Fitting a nanobody to a DUF2023 protein

How does a binder cover an oily patch when charged side chains lie all around it? This site, on a DUF2023 domain-containing protein from a Bacteroidales bacterium, mixes valine, leucine and phenylalanine with lysines and glutamates across helices, strands and loops. Burying the nonpolar groups is generally favorable, but burying a charge without a partner is costly.

The target sequence is: MTYKQHSDADFKVFVHHIYEYQKGLRNLVLHTMSATAKEEVVGYLLRKKIAFHINEVSKNRINVFFGDVRCVNIVKSFNFSSLTHLTDEQDFILGIMLGYDQRLQCERFLKRKSMFTVRQQDESIHKICV

The starting nanobody is: QVQLVESGGGLVQTGGSLRLSCAASGRTSNVYIMGWFRQAPGKEREFVSSIILYLDETFYANSVKGRFTISRDNAKNTVYLQMNSLKAEDTAVYYCAAIENVYGDSFRESNVDYWGQGTQVTVSS

Predicted structure:
């Protein structure tokens, strides 16, 4: 039953992200996946001795943050229930740690502070929140 | 956000046994390691035993190996410390501890996120 509760594709993507982190391509990874995989993912991260933090988005979905312990501790310190509730500063810090394009993250930060772009499209925040 | 409640402490004769329990409640979904520390009068708090809940990997201080056994319930919310062949040196306040994140290191006092209030174990001759 547990074997059938999540797709192999989700887990394969997770394992690929582990590989990217171990090769130094990323310092912090965010992977959103089915909550049914939590036990397997936690076991994997613990066996690999990789720092992580899990944010339970809903009964069905989890955000798995993993990577450098300093990055993970910063994410944990935000004490958020949803990524949509991050402050502008926290959202910026997270985008930089995830390795998103710095210029685009700066532009996103300035738009969020301006309040003049109420219809702004937050493509980067969609990637973070989902 | 996580509360730890110990039980099972008390007075026992040398050579006797006690079983400590620690029940975790609250937002326990991110508790991954639980274990025990103890503090004897006039001494620093020291590691006793720990368990990685999701892997069932157990660890023991050298002073208790072979005498103490840590285990957990099926729900991963309660851990037990079976203490056999008790000695006077085991007299201490035993504290339950829980860790939400692994810091690359194993169960260290500096990494503990939540502490119980402690339970007294006294071993008399």
């Amino acid at each position: 039953m547990t074997y059938k509760q999540h797709s192999d594709a989700d887990f394969k993507v997770f394992v690929h992200h582990i590989y990217e982190y171990q090769k130094g391509l990323r310092n912090l990874v965010l992977h959103t996946m089915s909550a049914t995989a939590k036990e397997e993912v936690v076991g994997y991260l613990l066996r690999k001795k990789i720092a992580f933090h899990i944010n339970e988005v809903s009964k069905n979905r989890i955000n798995v943050f993993f990577g450098d312990v300093r990055c993970v501790n910063i994410v944990k310190s935000f004490n958020f229930s949803s990524l949509t509730h991050l402050t502008d500063e926290q959202d910026f810090i997270l985008g930089i740690m995830l390795g998103y394009d710095q210029r685009l993250q700066c532009e996103r930060f300035l738009k969020r502070k301006s309040m003049f772009t109420v219809r702004q499209q937050d493509e980067s925040i969609h990637k973070i929140c989902v | 956000q996580v509360q730890l409640v110990e039980s099972g402490g008390g007075l026992v004769q040398t050579g006797g046994s006690l079983r400590l329990s620690c029940a975790a409640s609250g937002r326990t979904s991110n508790v991954y390691i639980m274990g025990w520390f103890r503090q004897a009068p006039g001494k620093e708090r020291e590691f006793v035993s720990s368990i990685i809940l999701y892997l069932d990997e157990t660890f023991y201080a050298n002073s208790v190996k072979g005498r103490f056994t840590i285990s957990r319930d099926n729900a991963k919310n309660t851990v037990y410390l079976q203490m056999n062949s008790l000695k006077a040196e085991d007299t201490a306040v035993y504290y339950c501890a829980a860790i939400e994140n692994v810091y690359g290191d194993s169960f260290r006092e500096s990494n503990v996120d939540y502490w119980g209030q402690g339970t007294q174990v006294t071993v008399s001759s």

Every structure and every effect on binding described here is computed, with nothing measured in a lab. Residues are numbered sequentially along each chain, without an antibody numbering scheme. All mutations are in the nanobody, and each mutant is compared with the baseline, the best design up to that point.

The nanobody starts with all three binding loops engaged. CDR1 lies by the target's K38 and the strand running through F52 and I54, CDR2 covers the helix around target L46, and CDR3 reaches target V69 and K76.

What do I52M and L55F do in CDR2? The pair is predicted to be harmful. In the baseline, I52 rests on target L46, while L55 lies across target G43, L46 and R47. The mutant has no reliable pose. A leucine may suit the shallow spot over a glycine better than a rigid ring does, but the methionine could equally be responsible.

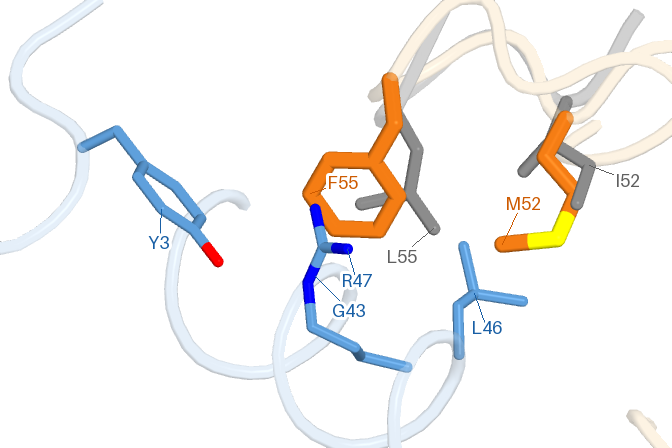
I52M and L55F near target G43, L46 and R47, with old side chains in gray, new ones in orange and target residues in blue. Here and below, any dashes link polar atoms that lie close in one sampled model; the text counts only contacts that most of the models share.

How about Y32L, Y103F and G104L together? This combination is also predicted to be harmful. Y32 normally covers target V42 and F52, Y103 meets target V69, and G104 grazes target K49. All three replacements are more hydrophobic, yet the complex becomes too uncertain to read, and the mutations cannot be judged separately.

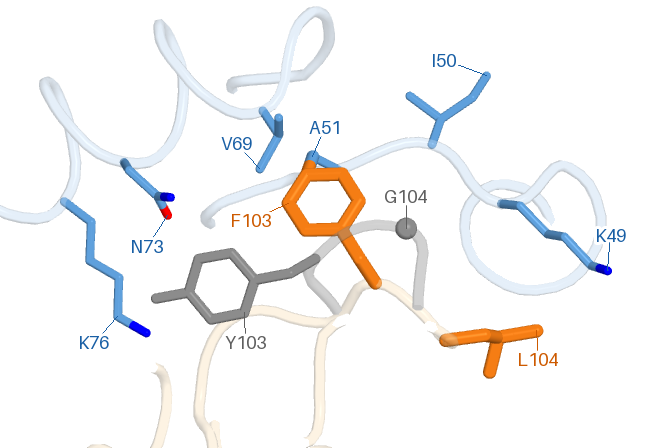
Y103F and G104L beside target K49, A51, V69 and N73.

What if Y32L comes with L55Y and E100D? The prediction is that they are very harmful, and no dependable arrangement emerges. The mutant removes the ring over target V42 and F52, adds one over target G43, and shortens an acid that only brushed target K76. Crowding at position 55 is again possible, though unproven.

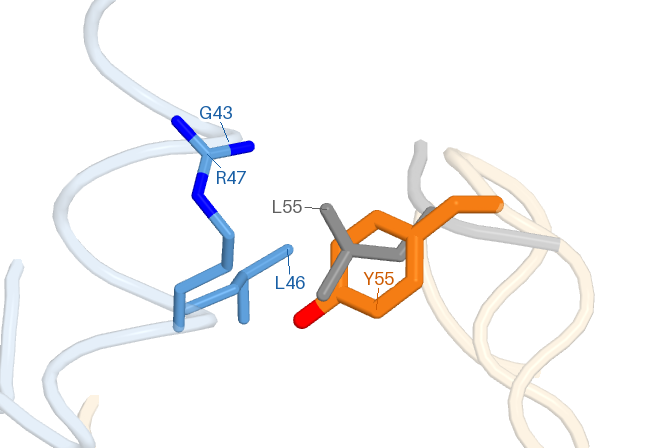
L55Y with target G43, L46 and R47.

What does N30L do alone? It is predicted to be very harmful. N30 hydrogen bonds to the backbone of target I54, in a strand. Leucine is similar in size but has no amide to make that bond. The mutant cannot be placed with confidence, which suggests that this polar link helps to position CDR1.

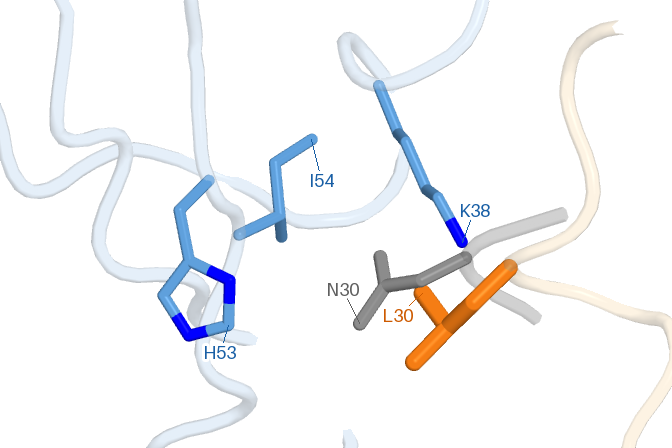
N30L near target K38, H53 and I54.

And Y32N by itself? On this baseline it is predicted to be harmful, and the pose becomes uncertain. Asparagine is much smaller and more polar than the tyrosine that covers target V42 and F52. The likely cost is lost nonpolar contact, with nothing added nearby to make up for it.

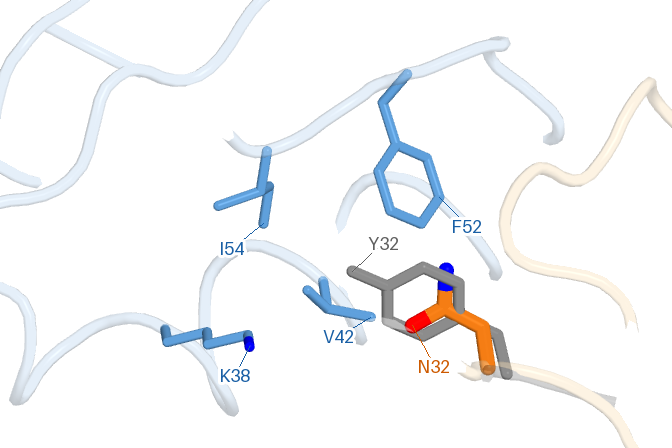
Y32N beside target V42, F52 and I54.

How do S29R and E100Q fare? Together they are predicted to be harmful, leaving no clear pose. S29 hydrogen bonds to target E56 and, through its backbone, to target K38. An arginine could pair with the glutamate but would also bring positive charge near the lysine. E100Q meanwhile removes a negative charge near target K76, so either mutation could matter.

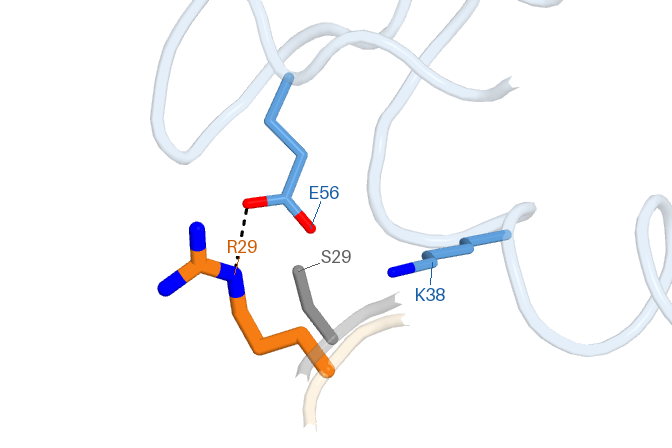
S29R with target K38 and E56.

What happens with Y54D? This mutation is predicted to be harmful. The Y54 ring lies along target E39, V42 and L46. The mutant gives no trustworthy structure, but a short aspartate would presumably cover little of that surface and would put one acid beside another.

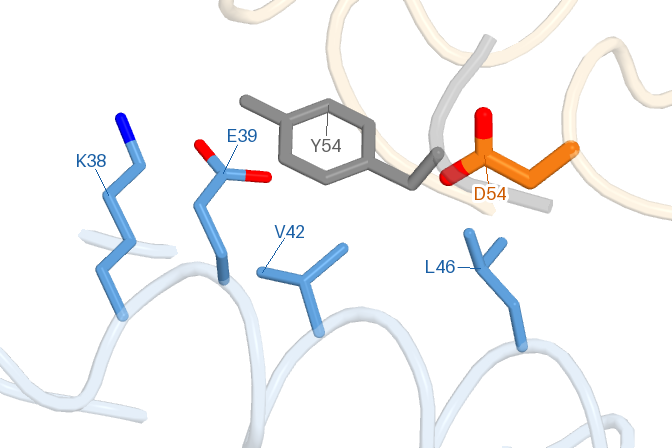
Y54D against target K38, E39, V42 and L46.

What comes of I33L, N101M and Y103L? The trio is predicted to be helpful and becomes the baseline. Where N101 leaned on target K76, M101 settles against target A51 and V72. L103 keeps the tyrosine's contact with target V69 and adds A51. Position 33 makes no steady contact before or after. Elsewhere, nanobody R27 gains a hydrogen bond to target N79, and S29 loses its bond to target E56. A better fit to these small nonpolar residues is a plausible explanation, though no single mutation can claim the gain.

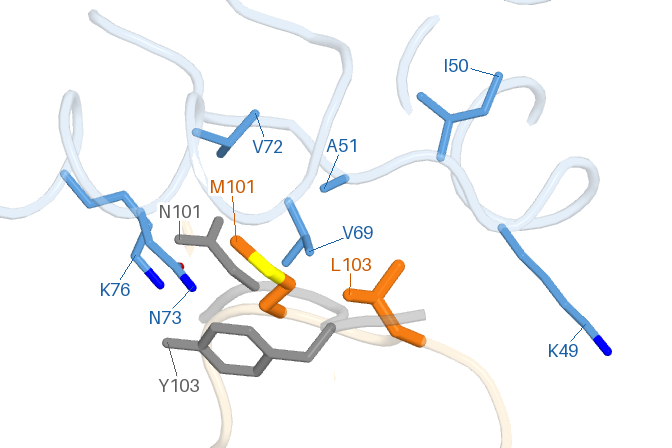
N101M and Y103L among target A51, V69, V72 and K76.

What is the effect of G104D? It is predicted to be helpful and is carried forward. The glycine has no steady contact in this baseline, and the aspartate only just reaches target K49. So light a touch does not explain the result, although attraction to the lysine or a less flexible loop may contribute.

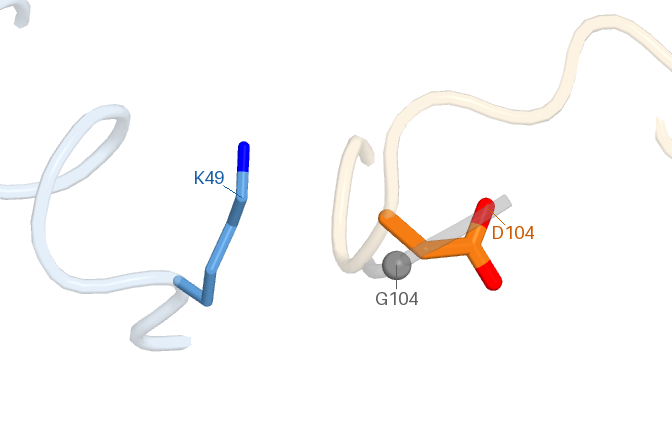
G104D near target K49.

How does the interface respond to Y32H and Y54K? These are predicted to be very harmful. H32 keeps target F52 and trades V42 for L46. K54 retains the tyrosine's neighbors and forms a salt bridge with target E39, while I52 and V102 pick up contacts with target L46 and K49, respectively. However, S29 and N30 lose their hydrogen bonds to target K38 and I54, and the nanobody's own K76, a framework residue, loses its salt bridge to E39. The new charge pair seems a poor exchange for those links.

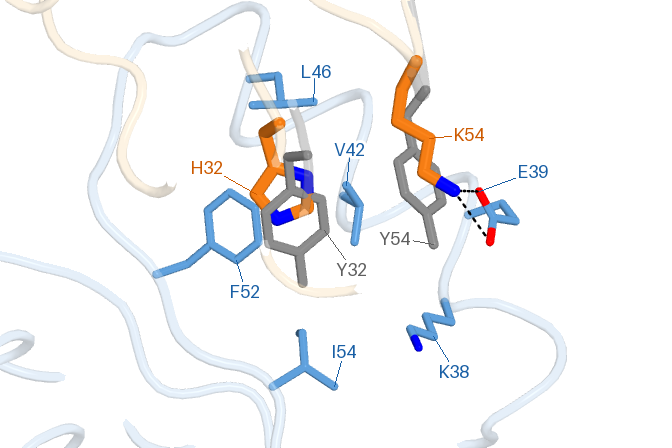
Y32H and Y54K with target E39, V42, L46 and F52.

What about D105G? The model predicts it to be very harmful. In the baseline, D105 forms a salt bridge with target K49. Glycine makes no steady contact, and M101 also slips off target A51. This single mutation suggests that the aspartate both pairs with the lysine and helps hold CDR3 in place.

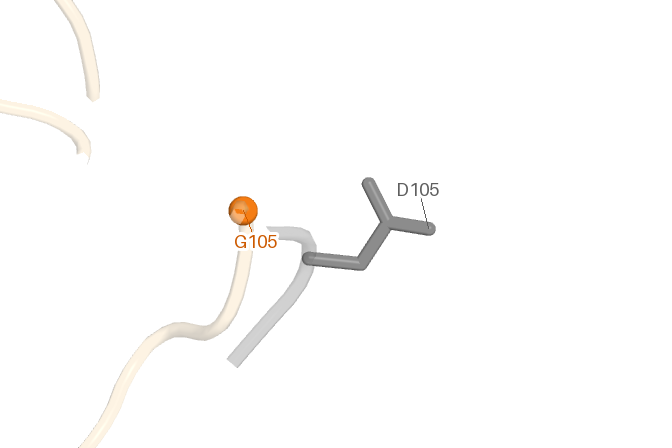
D105G, with the old binder laid onto the new pose and no target residue close enough to draw.

Where do E100Y, V102N and D105W lead? They are predicted to be very harmful, with no convincing pose. By this stage E100 has a salt bridge to target K76, alongside that of D105 to target K49, and V102 rests on target L46. The mutant replaces both acids with bulky rings and makes a nonpolar contact polar, so there are several likely causes.

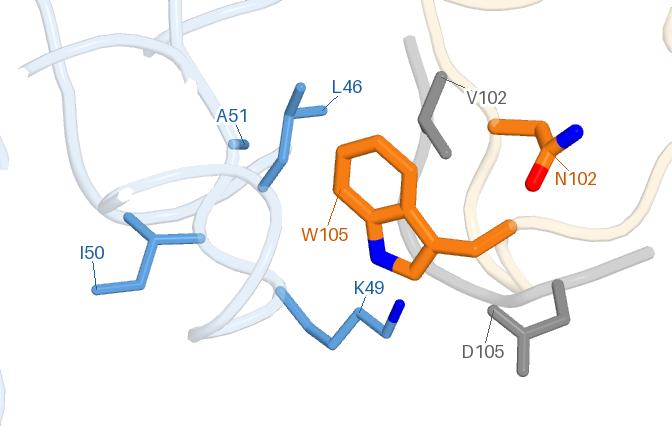
V102N and D105W near target L46, K49 and A51, with the mutant laid onto the earlier design's pose.

What do S29G and Y54R bring? This pair is predicted to be very harmful too, and its placement is unresolved. Glycine could still make the backbone bond from position 29 to target K38, but may loosen the loop. Arginine could pair with target E39, but may cover V42 and L46 less well than the tyrosine ring.

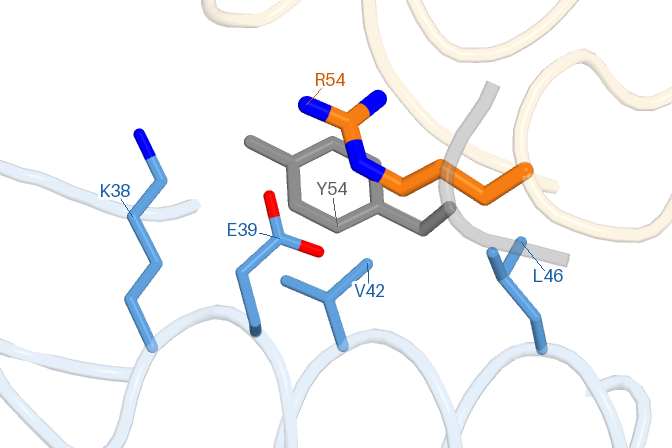
Y54R beside target K38, E39, V42 and L46.

What if D105G is combined with M101L and S106L? The combination is predicted to be harmful. The salt bridge to target K49 disappears again. Whereas M101 sat against target A51 and V72, the branched L101 only skims target F52, V69, V72, N73 and K76. Position 106 has no steady contact in either form. Since D105G is costly alone, the outcome says little about either leucine.

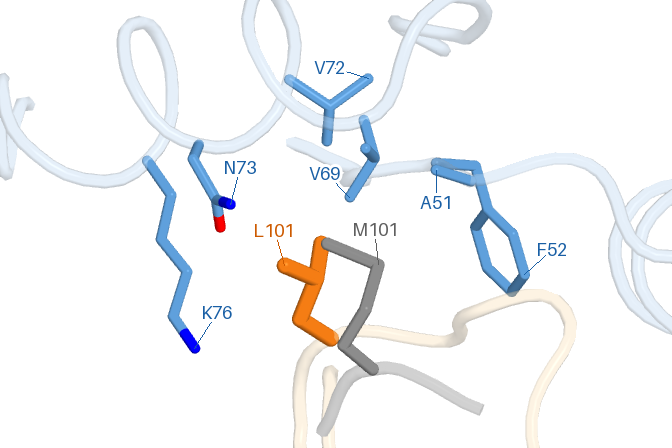
M101L among target A51, F52, V69, V72, N73 and K76.

How does Y32N behave alongside S29I? Together they are predicted to be helpful, and both join the baseline. I29 keeps the backbone hydrogen bond to target K38 and adds side-chain packing against target K38, I54 and E56. N32 gives up target V42 but stays on F52, and Y54 gains a hydrogen bond to K38. Y32N was unfavorable alone in the starting design, so context matters. The isoleucine may supply the missing nonpolar contact, although the intervening mutations could also play a part.

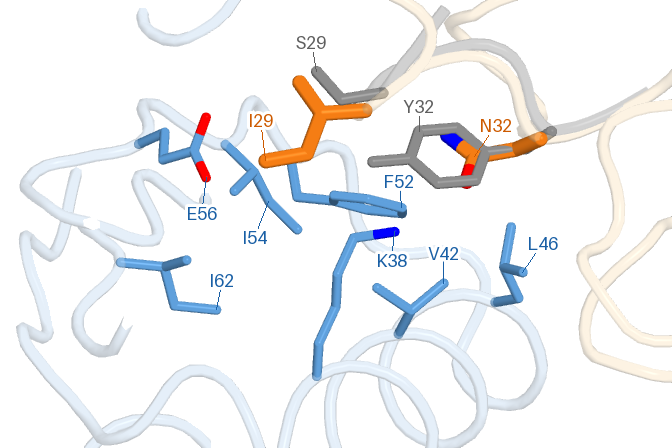
S29I and Y32N with target K38, V42, F52, I54 and E56.

What follows from I29S, E100D and L103Y? The set is predicted to be very harmful. S29 keeps the backbone bond and touches target E56, but loses the packing on K38 and I54. D100 preserves the salt bridge to target K76 without the glutamate's packing. Y103 holds target A51 and V69 and adds a hydrogen bond to N73, while Y54 loses target L46. The extra hydrogen bond apparently cannot offset the thinner packing.

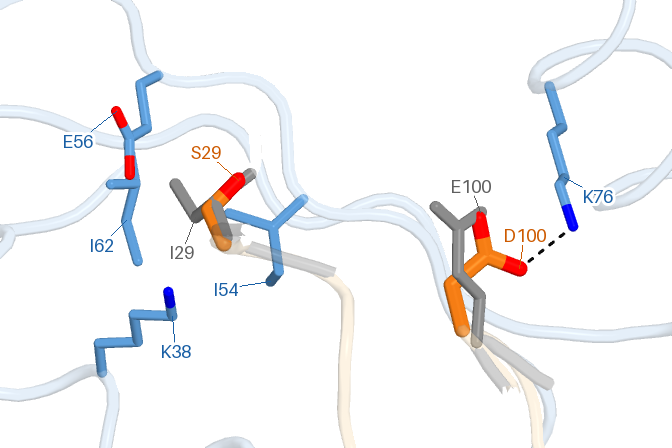
I29S and E100D near target K38, I54, E56 and K76.

What do N30P and L55F do together? They are predicted to be very harmful, and no reliable complex forms in the model. Proline lacks the amide with which N30 bonds to the backbone of target I54, and it constrains the loop. Phenylalanine again replaces the leucine over target G43, L46 and R47. The result fits the earlier trouble at both positions without separating them.

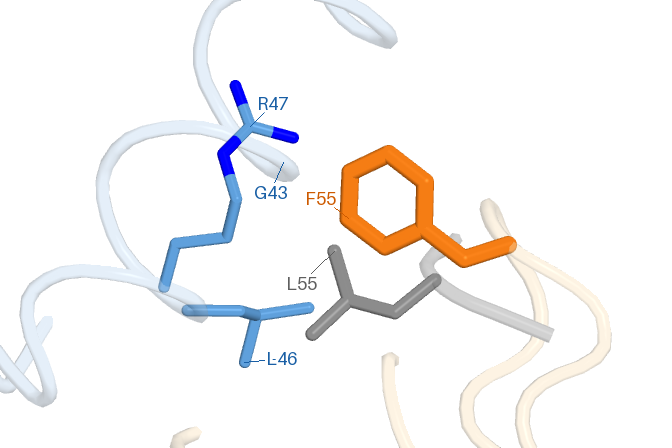
L55F over target G43, L46 and R47.

The best design overall carries S29I, Y32N, I33L, N101M, Y103L and G104D. It is predicted to be a large improvement on the start, and its interface is modelled with confidence.

Its sequence is: QVQLVESGGGLVQTGGSLRLSCAASGRTINVNLMGWFRQAPGKEREFVSSIILYLDETFYANSVKGRFTISRDNAKNTVYLQMNSLKAEDTAVYYCAAIEMVLDDSFRESNVDYWGQGTQVTVSS

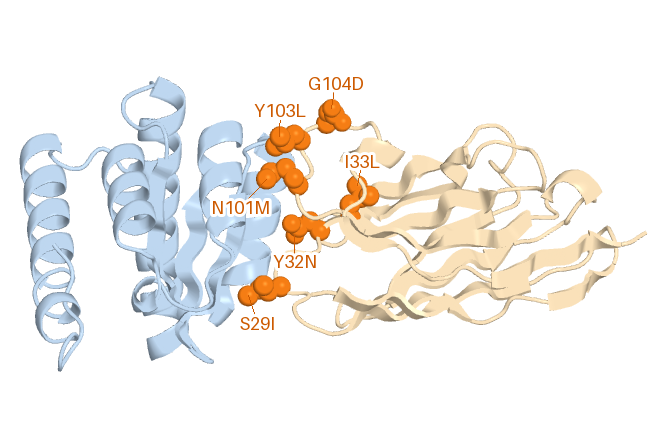
The final complex, with the target in pale blue, the nanobody in pale orange and side chains that differ from the start as orange spheres.

The predictions favor a binder that covers this target's nonpolar patches and pairs the charges around them. In CDR1, that means asparagine at 30 for the backbone of target I54, and isoleucine at 29 against target K38, I54 and E56. The small N32 on target F52 is favored only as tested, in company with I29. In CDR2, it means tyrosine at 54 along target E39, V42 and L46, and leucine at 55 over target G43. CDR3 does best with aliphatic M101, V102 and L103 against target L46, A51, V69 and V72, flanked by acids: E100 for target K76, and D105 and more loosely D104 toward target K49. The nanobody's framework K76 pairs with target E39.

The clearest things to avoid, on these predictions, are losing the amide at 30, losing the acid at 105 and putting an acid at 54. Positive charges at 54 and aromatic rings at 55 also look unfavorable, though they appear only in combinations. A new salt bridge or hydrogen bond is not expected to be enough when existing contacts are lost along the way.